# Shaping a nanobody against a bacterial endonuclease

The surface this nanobody covers on its target, a bacterial endonuclease, combines strands rich in aromatic residues with helices and loops near the C-terminus. Every structure and every effect on binding described here comes from computer prediction, not from measurement.

Target sequence: MFNHNYYVYFLTNFKKTTIYIGVTNDMDRRLNEHNTEPKGFTNKYNCKYLIYFEHYSNVNQAIDREKQLKKWSRKKKEWLISTTNLEWNFLNDDFLGD

Starting nanobody: QVQLQESGGGLVQAGGSLRLSCAASGRIYTVNSYGWYRQAPGKEREFVATITVSGRIKYADSVKGRFTISRDNAKNTVYLQMNSLKPEDTAVYYCAATIYAGGGWSTDEKYVSYWGQGTQVTVSS

Predicted complex (target, then binder):
Amino acid sequence: MFNHNYYVYFLTNFKKTTIYIGVTNDMDRRLNEHNTEPKGFTNKYNCKYLIYFEHYSNVNQAIDREKQLKKWSRKKKEWLISTTNLEWNFLNDDFLGD
Amino acid sequence: QVQLQESGGGLVQAGGSLRLSCAASGRIYTVNSYGWYRQAPGKEREFVATITVSGRIKYADSVKGRFTISRDNAKNTVYLQMNSLKPEDTAVYYCAATIYAGGGWSTDEKYVSYWGQGTQVTVSS
């Protein structure tokens, strides 16, 4: 009963000015965690909007990809997003349950 | 670039079952959803089923309760289990992959990014 679902994902803030890159084995839980703002701290980069993801069945592939993508320039990350999501639509509902 | 290869088609009597497989290879990490479409002779290609990488599933009304789409992440393979087959299910079945986000669970084939070669399913009465 091992999870073979690993995601490398990009989040942005509402104004689409910052890109956060992460990896998870449970996108639903991770997106819910990002939707909950901790009480009492200031977070200029409240990055909770999913704009890009990749799916891997092997955790090492996901981790290696995350490391690679974190080294990319902003422009190269924007190019990658544009290949699947030119309008930067927020994709959270693709993972959140009904 | 994503390559899709269907298998499992064939001839079966009405009421029978078949399981189609679609092996995905290439840059599959960009795929948002996989699906099955079918085209009967003289008809337009029609949607059958779709499954997103997050596990959301849709079916055409004509196949609900009889067909089941599923995905084996370790094998990068999508399946269509077809039960209680009818002569009107006779068609070429195509595997499809969609890389476009935001509209990726649409059933409209214009959003399909990659097609397989197709596999023939023939249901005799």

Residues are numbered sequentially along each chain, not by an antibody scheme. The binder starts with all three of its binding loops, CDR1, CDR2 and CDR3, on the target. Each step edits the incumbent, the best design so far, and is compared with it.

## CDR3 and the target's helices

What does G102Q do, replacing a CDR3 glycine that grazes the target's N89 and L91?

Result: Predicted binding is stronger, and this design becomes the incumbent. The glutamine only brushes the target's N89, so the contacts do not explain the gain.

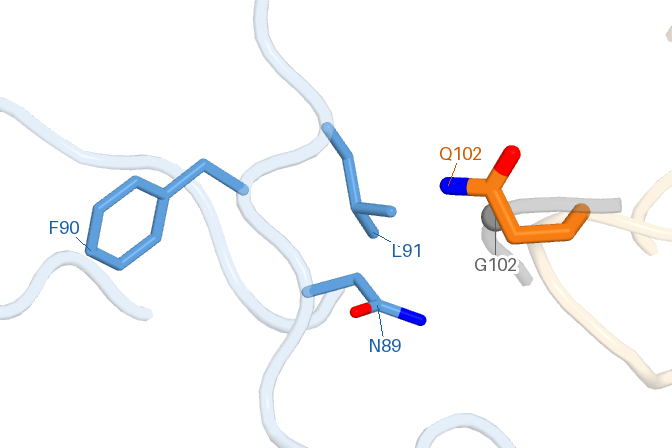
G102Q near N89, F90 and L91, with the old residue in gray, the new one in orange and the target's residues in blue. Throughout, dashed lines are the polar contacts of just the one model drawn; the text goes by what most predictions agree on, which may be fewer bonds.

What follows from S33A, Y100N and Q102G together? The binder's S33 has no lasting target contact, Y100 skims the target's T83 and T84, and Q102 skims N89.

Result: The design is predicted to bind much more tightly, and all three edits are carried forward. N100 nestles against the target's Y52, F53 and T84, hydrogen bonding to T84 and the F53 backbone. A33 stays out of contact, G102 brushes the target, and neighboring contacts rearrange. The asparagine is the likeliest cause, though this step does not isolate it.

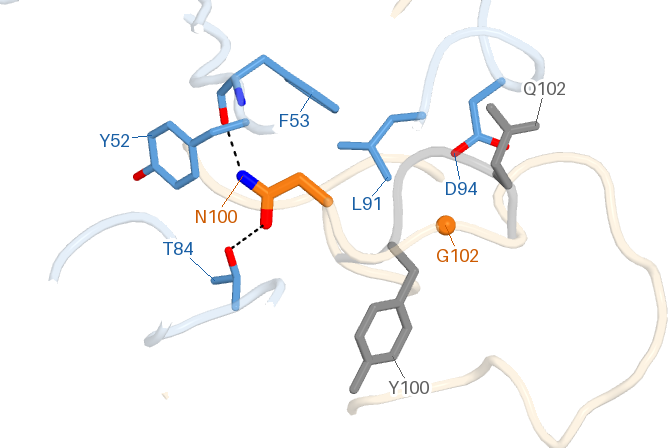
Y100N and Q102G near the target's Y52, F53, T84, L91 and D94, with the old binder laid onto the new pose.

## Contacts across the three loops

How do Y29F, S54T and W105F fare together? The binder's Y29 lies against the target's E54 and Y56, S54 meets F95 and hydrogen bonds through its backbone to Y7, and W105 grazes D94.

Result: Predicted binding is much weaker, so the incumbent stays. F29 keeps the tyrosine's contacts, T54 touches Y7 and F95 without the hydrogen bond, and F105 has no lasting contact. The lost bond may matter, but no single edit can be blamed.

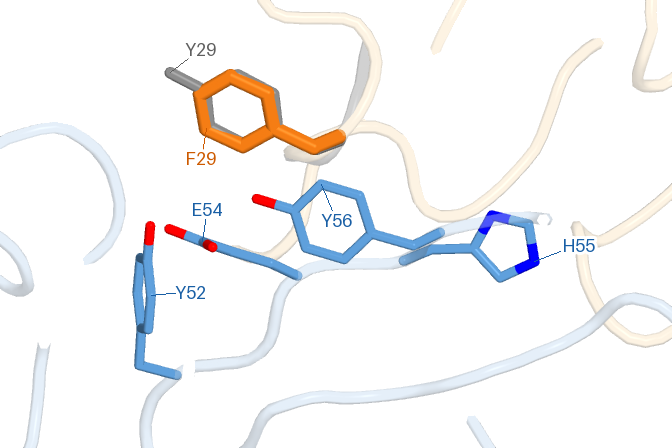
Y29F beside the target's Y52, E54, H55 and Y56.

What about W105F alone, at the tryptophan that grazes the target's D94?

Result: Predicted binding is essentially unchanged, and the edit is not kept. Phenylalanine makes the same light contact. This suggests that the previous loss involves Y29F, S54T or the combination of edits.

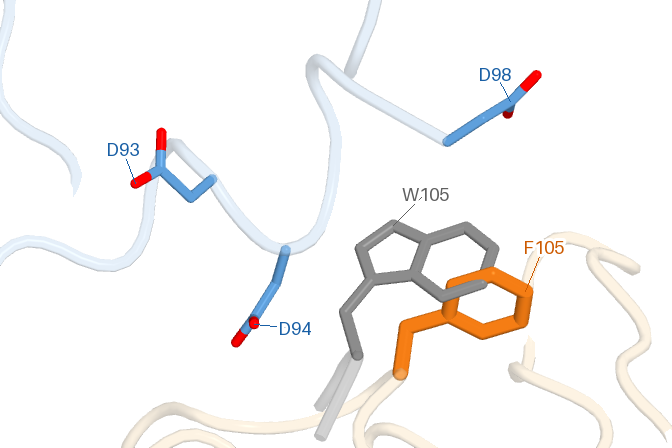
W105F near the target's D93, D94 and D98.

## CDR1 and the aromatic patch

What happens with N32F, where the binder's asparagine touches the target's F53 and D94 and hydrogen bonds to D94?

Result: The edit is predicted to strengthen binding and joins the incumbent. F32 gives up the hydrogen bond but keeps both neighbors and also reaches the target's F95. Covering these aromatic rings is probably worth more than a polar bond that water can replace.

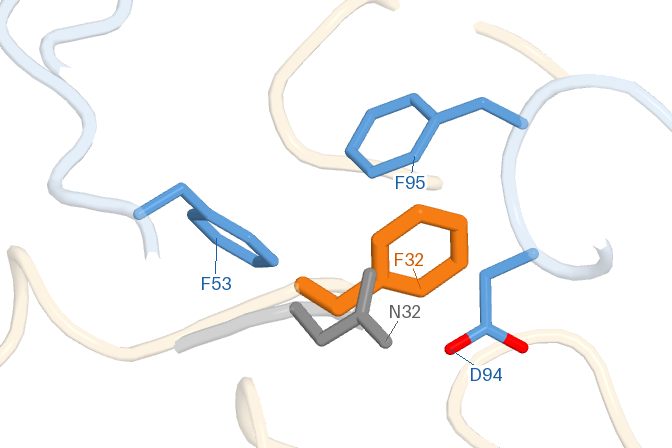
N32F against the target's F53, D94 and F95.

What does F32I do, putting a branched side chain where the ring meets the target's F53, D94 and F95?

Result: The variant is predicted to bind far more weakly, and F32 stays. Isoleucine touches the same residues, so the difference may lie in shape, since it lacks a broad, flat face.

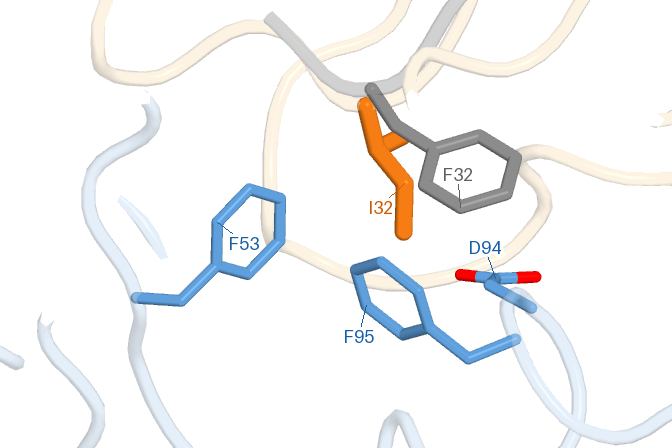
F32I beside the target's F53, D94 and F95.

## CDR3, CDR2 and the target's C-terminal region

What comes of N100L, G103Y and G104S? The binder's N100 sits among the target's Y52, F53 and T84, hydrogen bonding to the latter two. G103 grazes the target's D94, and the G104 backbone bonds to it.

Result: These edits are predicted to weaken binding greatly and are dropped. L100 only brushes T84, Y103 finds no stable partner, and S104 skims D94. Leucine's side chain cannot form hydrogen bonds, and replacing glycines restricts the loop, so either change could contribute.

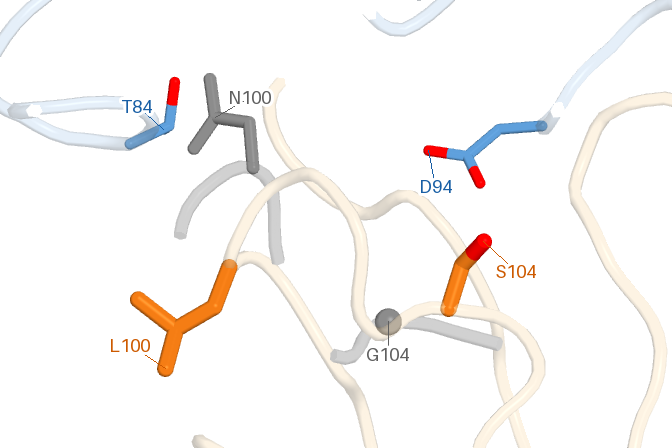
N100L and G104S near the target's T84 and D94, with the old binder laid onto the new pose.

How does R56Q fare? This CDR2 arginine hydrogen bonds to the target's F95 backbone and rests against D98.

Result: Predicted binding is far weaker, and R56 is retained. The variant cannot be placed reliably on the target, so its contacts are unknown. Glutamine is shorter and uncharged, and plausibly suits the acidic C-terminus less well.

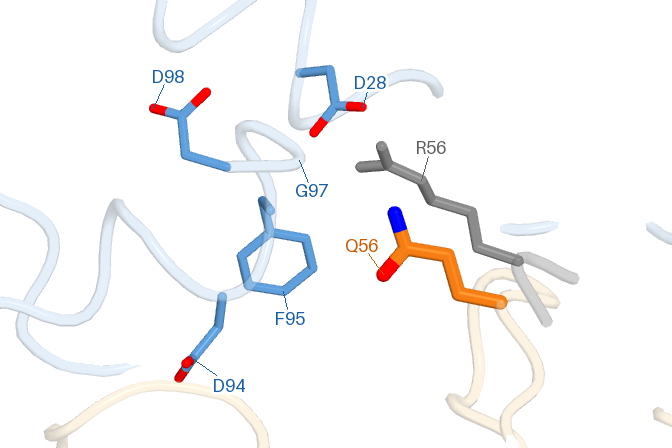
R56Q with the target's D28, D94, F95, G97 and D98.

What does N100Y do, restoring the original tyrosine where asparagine meets the target's Y52, F53 and T84?

Result: The design is predicted to bind much more weakly and is set aside. Tyrosine lies against the target's L91 and D94 instead, hydrogen bonding to D94. This single edit supports the idea that asparagine's bonds to the F53 backbone and T84 underlie the earlier gain.

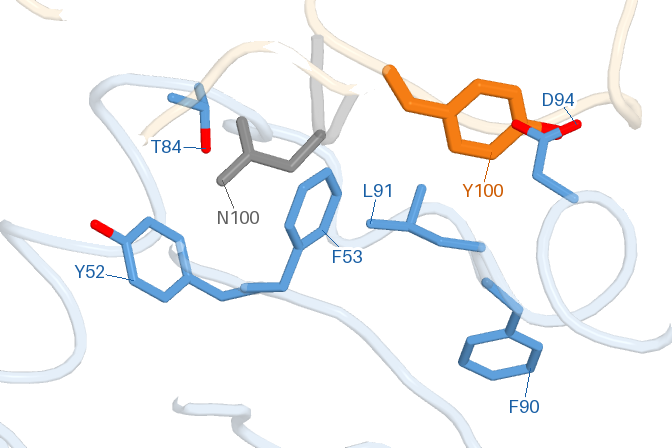
N100Y among the target's Y52, F53, T84, L91 and D94.

What is the effect of A101L, at an alanine whose backbone hydrogen bonds to the target's N89?

Result: It is predicted to weaken binding sharply, so A101 stays. The bond disappears, and leucine makes no consistent contact. The larger side chain probably does not fit while the loop lies this close to the target.

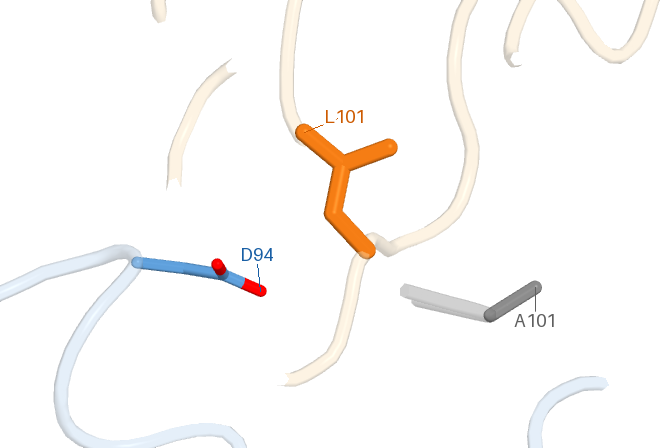
A101L near the target's D94, with the old binder laid onto the new pose.

What if N100L, A101P and G103Y are combined? The binder's N100 hydrogen bonds to the target's F53 backbone and T84, A101 bonds to N89, and G103 brushes D94.

Result: Predicted binding is much weaker, and the incumbent stands. L100 rests on the target's L91, while P101 and Y103 only graze D94. Losing the hydrogen bonds at positions 100 and 101 is a likely cause, though each edit's share is unknown.

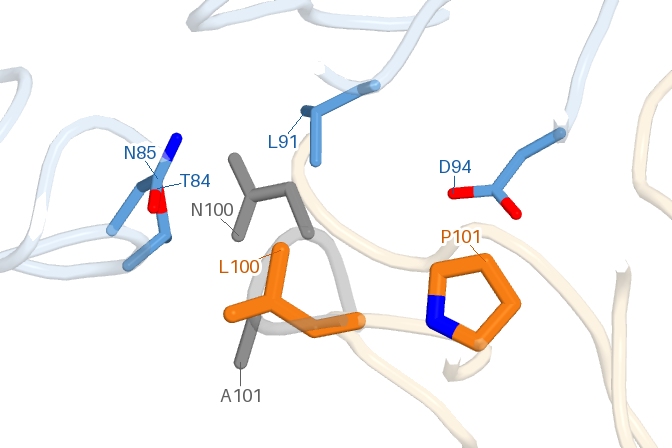
N100L and A101P near the target's T84, N85, L91 and D94, with the old binder laid onto the new pose.

## The target's strands and their surroundings

How does F32H fare, placing a polar ring where phenylalanine contacts the target's F53, D94 and F95?

Result: The variant is predicted to bind more weakly and is not kept. Histidine holds the same neighbors and adds a hydrogen bond to the D94 backbone, but the binder's A101 and W105 lose their backbone bonds to the target. A smaller, polar ring seems a poorer match for this patch.

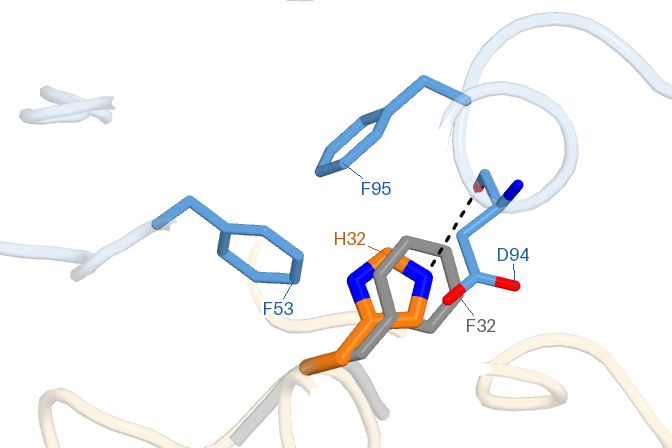
F32H against the target's F53, D94 and F95.

What does Y29D do? The binder's tyrosine lies along the target's E54 and Y56, and its backbone pairs with that of H55.

Result: Predicted binding is far weaker, with no dependable placement of the binder, and Y29 stays. Aspartate removes the ring and would bring a negative charge near E54, either of which could explain the loss.

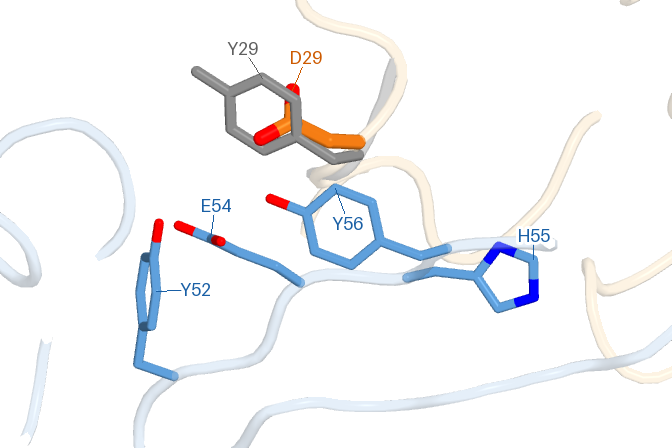
Y29D near the target's Y52, E54, H55 and Y56, with the variant laid onto the earlier design's pose.

What happens with N100W, at the asparagine held among the target's Y52, F53 and T84?

Result: The edit is predicted to weaken binding greatly and is discarded. Tryptophan spreads over the target's L50, F53, L91, D94 and F95 but forms no hydrogen bond. Broader contact apparently cannot replace asparagine's precise polar fit.

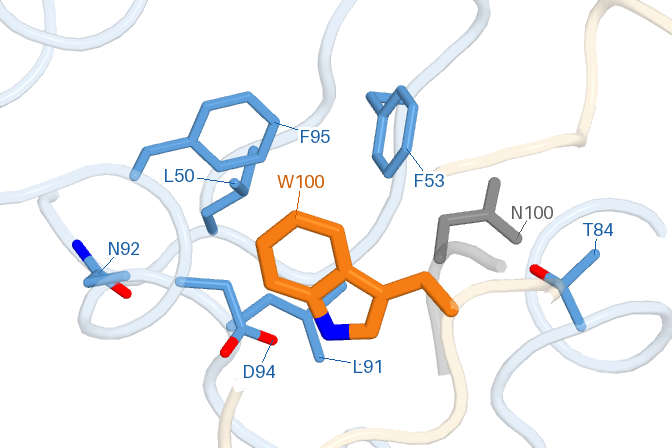
N100W among the target's L50, F53, T84, L91, D94 and F95.

What about F32L, exchanging the ring that meets the target's F53, D94 and F95 for leucine?

Result: The design is predicted to bind much more weakly, so F32 remains. Leucine reaches the same residues, while the binder's N100 loses touch with the target's Y52. As with isoleucine, hydrophobicity alone appears insufficient.

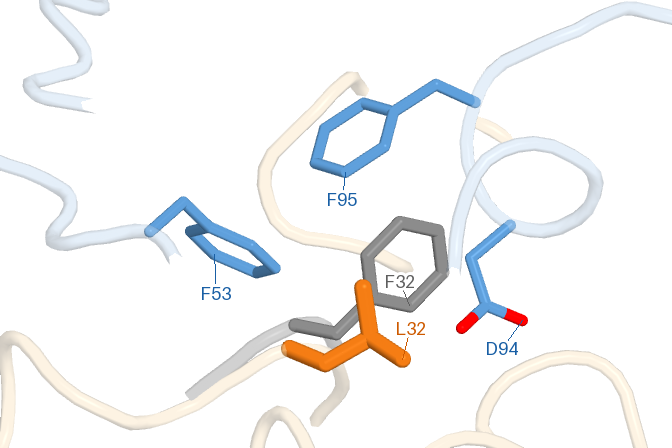
F32L beside the target's F53, D94 and F95.

What do V53S, R56S and G104Y do together? The binder's V53 sits against the target's Y7 and H55, R56 engages F95 and D98, and the G104 backbone bonds to D94.

Result: Predicted binding is far weaker, and none is kept. No trustworthy arrangement of the complex emerges. Lost hydrophobic contact, lost charge and a less flexible CDR3 are all possible causes.

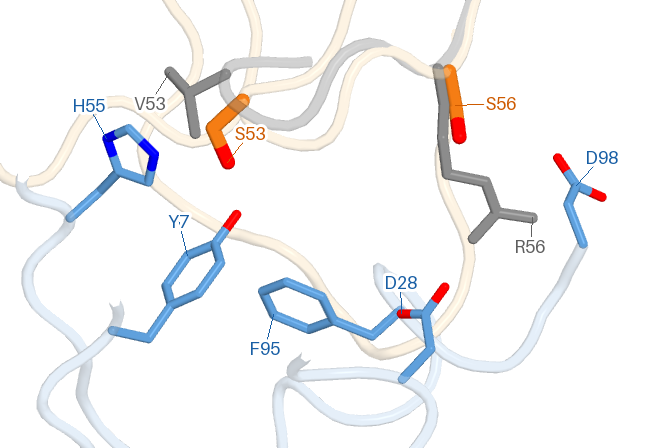
V53S and R56S near the target's Y7, H55, F95 and D98, with the variant laid onto the earlier design's pose.

How does F32Y fare, adding a hydroxyl to the ring that touches the target's F53, D94 and F95?

Result: It is predicted to weaken binding sharply, and the incumbent is unchanged. Tyrosine keeps F53 and D94 and hydrogen bonds to the D94 backbone, but no longer contacts F95. Accommodating the hydroxyl may shift the ring off part of the patch.

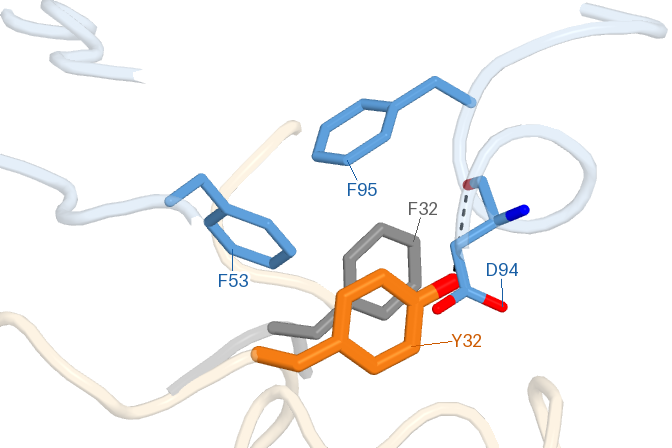
F32Y against the target's F53, D94 and F95.

What follows from Y29F, R56K and G102F? The binder's Y29 lies along the target's E54, H55 and Y56, R56 engages the F95 backbone and D98, and G102 skims L91 and D94.

Result: The variant is predicted to bind far more weakly and is dropped. Its position on the target is too uncertain to read contacts from. Lysine keeps the charge but may miss arginine's bonding geometry, though either other edit could be responsible.

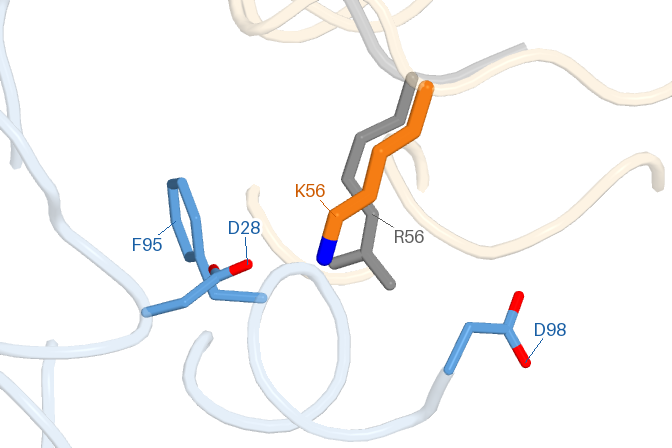
R56K near the target's D28, F95 and D98, with the variant laid onto the earlier design's pose.

## The whole interface

The best design is the incumbent carrying S33A, Y100N and N32F, with position 102 back at glycine. It is predicted to bind much more tightly than the starting nanobody, and its interface is modelled with confidence.

Final nanobody: QVQLQESGGGLVQAGGSLRLSCAASGRIYTVFAYGWYRQAPGKEREFVATITVSGRIKYADSVKGRFTISRDNAKNTVYLQMNSLKPEDTAVYYCAATINAGGGWSTDEKYVSYWGQGTQVTVSS

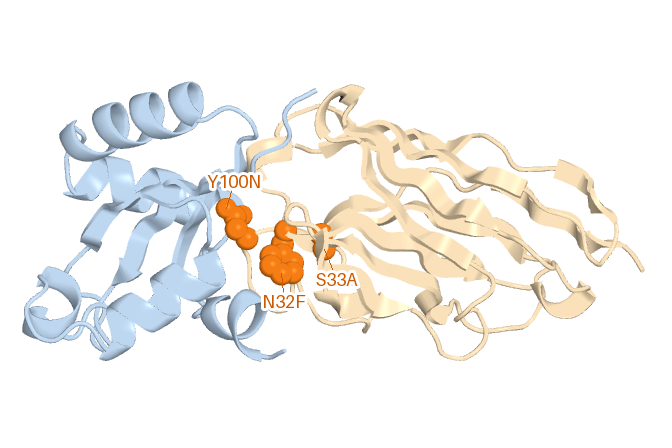
The final complex, with the target in pale blue, the binder in pale orange and the side chains changed by N32F, S33A and Y100N as orange spheres.

The predictions favor a binder that meets the target's F53 in two ways. At binder position 100, they favor asparagine, small and polar, bonding to the F53 backbone and T84. At position 32, they favor phenylalanine, a flat, nonpolar ring spanning F53 and F95.

Around this center, the favored design keeps Y29 along the target's E54 to Y56, V53 against Y7 and H55, and the long, positive R56 at the acidic C-terminus. A small A101 lets the CDR3 backbone reach the target's N89, while G104 and W105 meet D94. The evidence for V53 and G104 comes only from combined edits, and position 105 tolerates phenylalanine in an earlier incumbent.

The predictions argue against bulky aromatics at 100, aliphatic side chains or polar rings at 32, aspartate at 29, glutamine at 56 and leucine at 101. On this surface, they favor a side chain's shape and the placement of its hydrogen bonds over added bulk.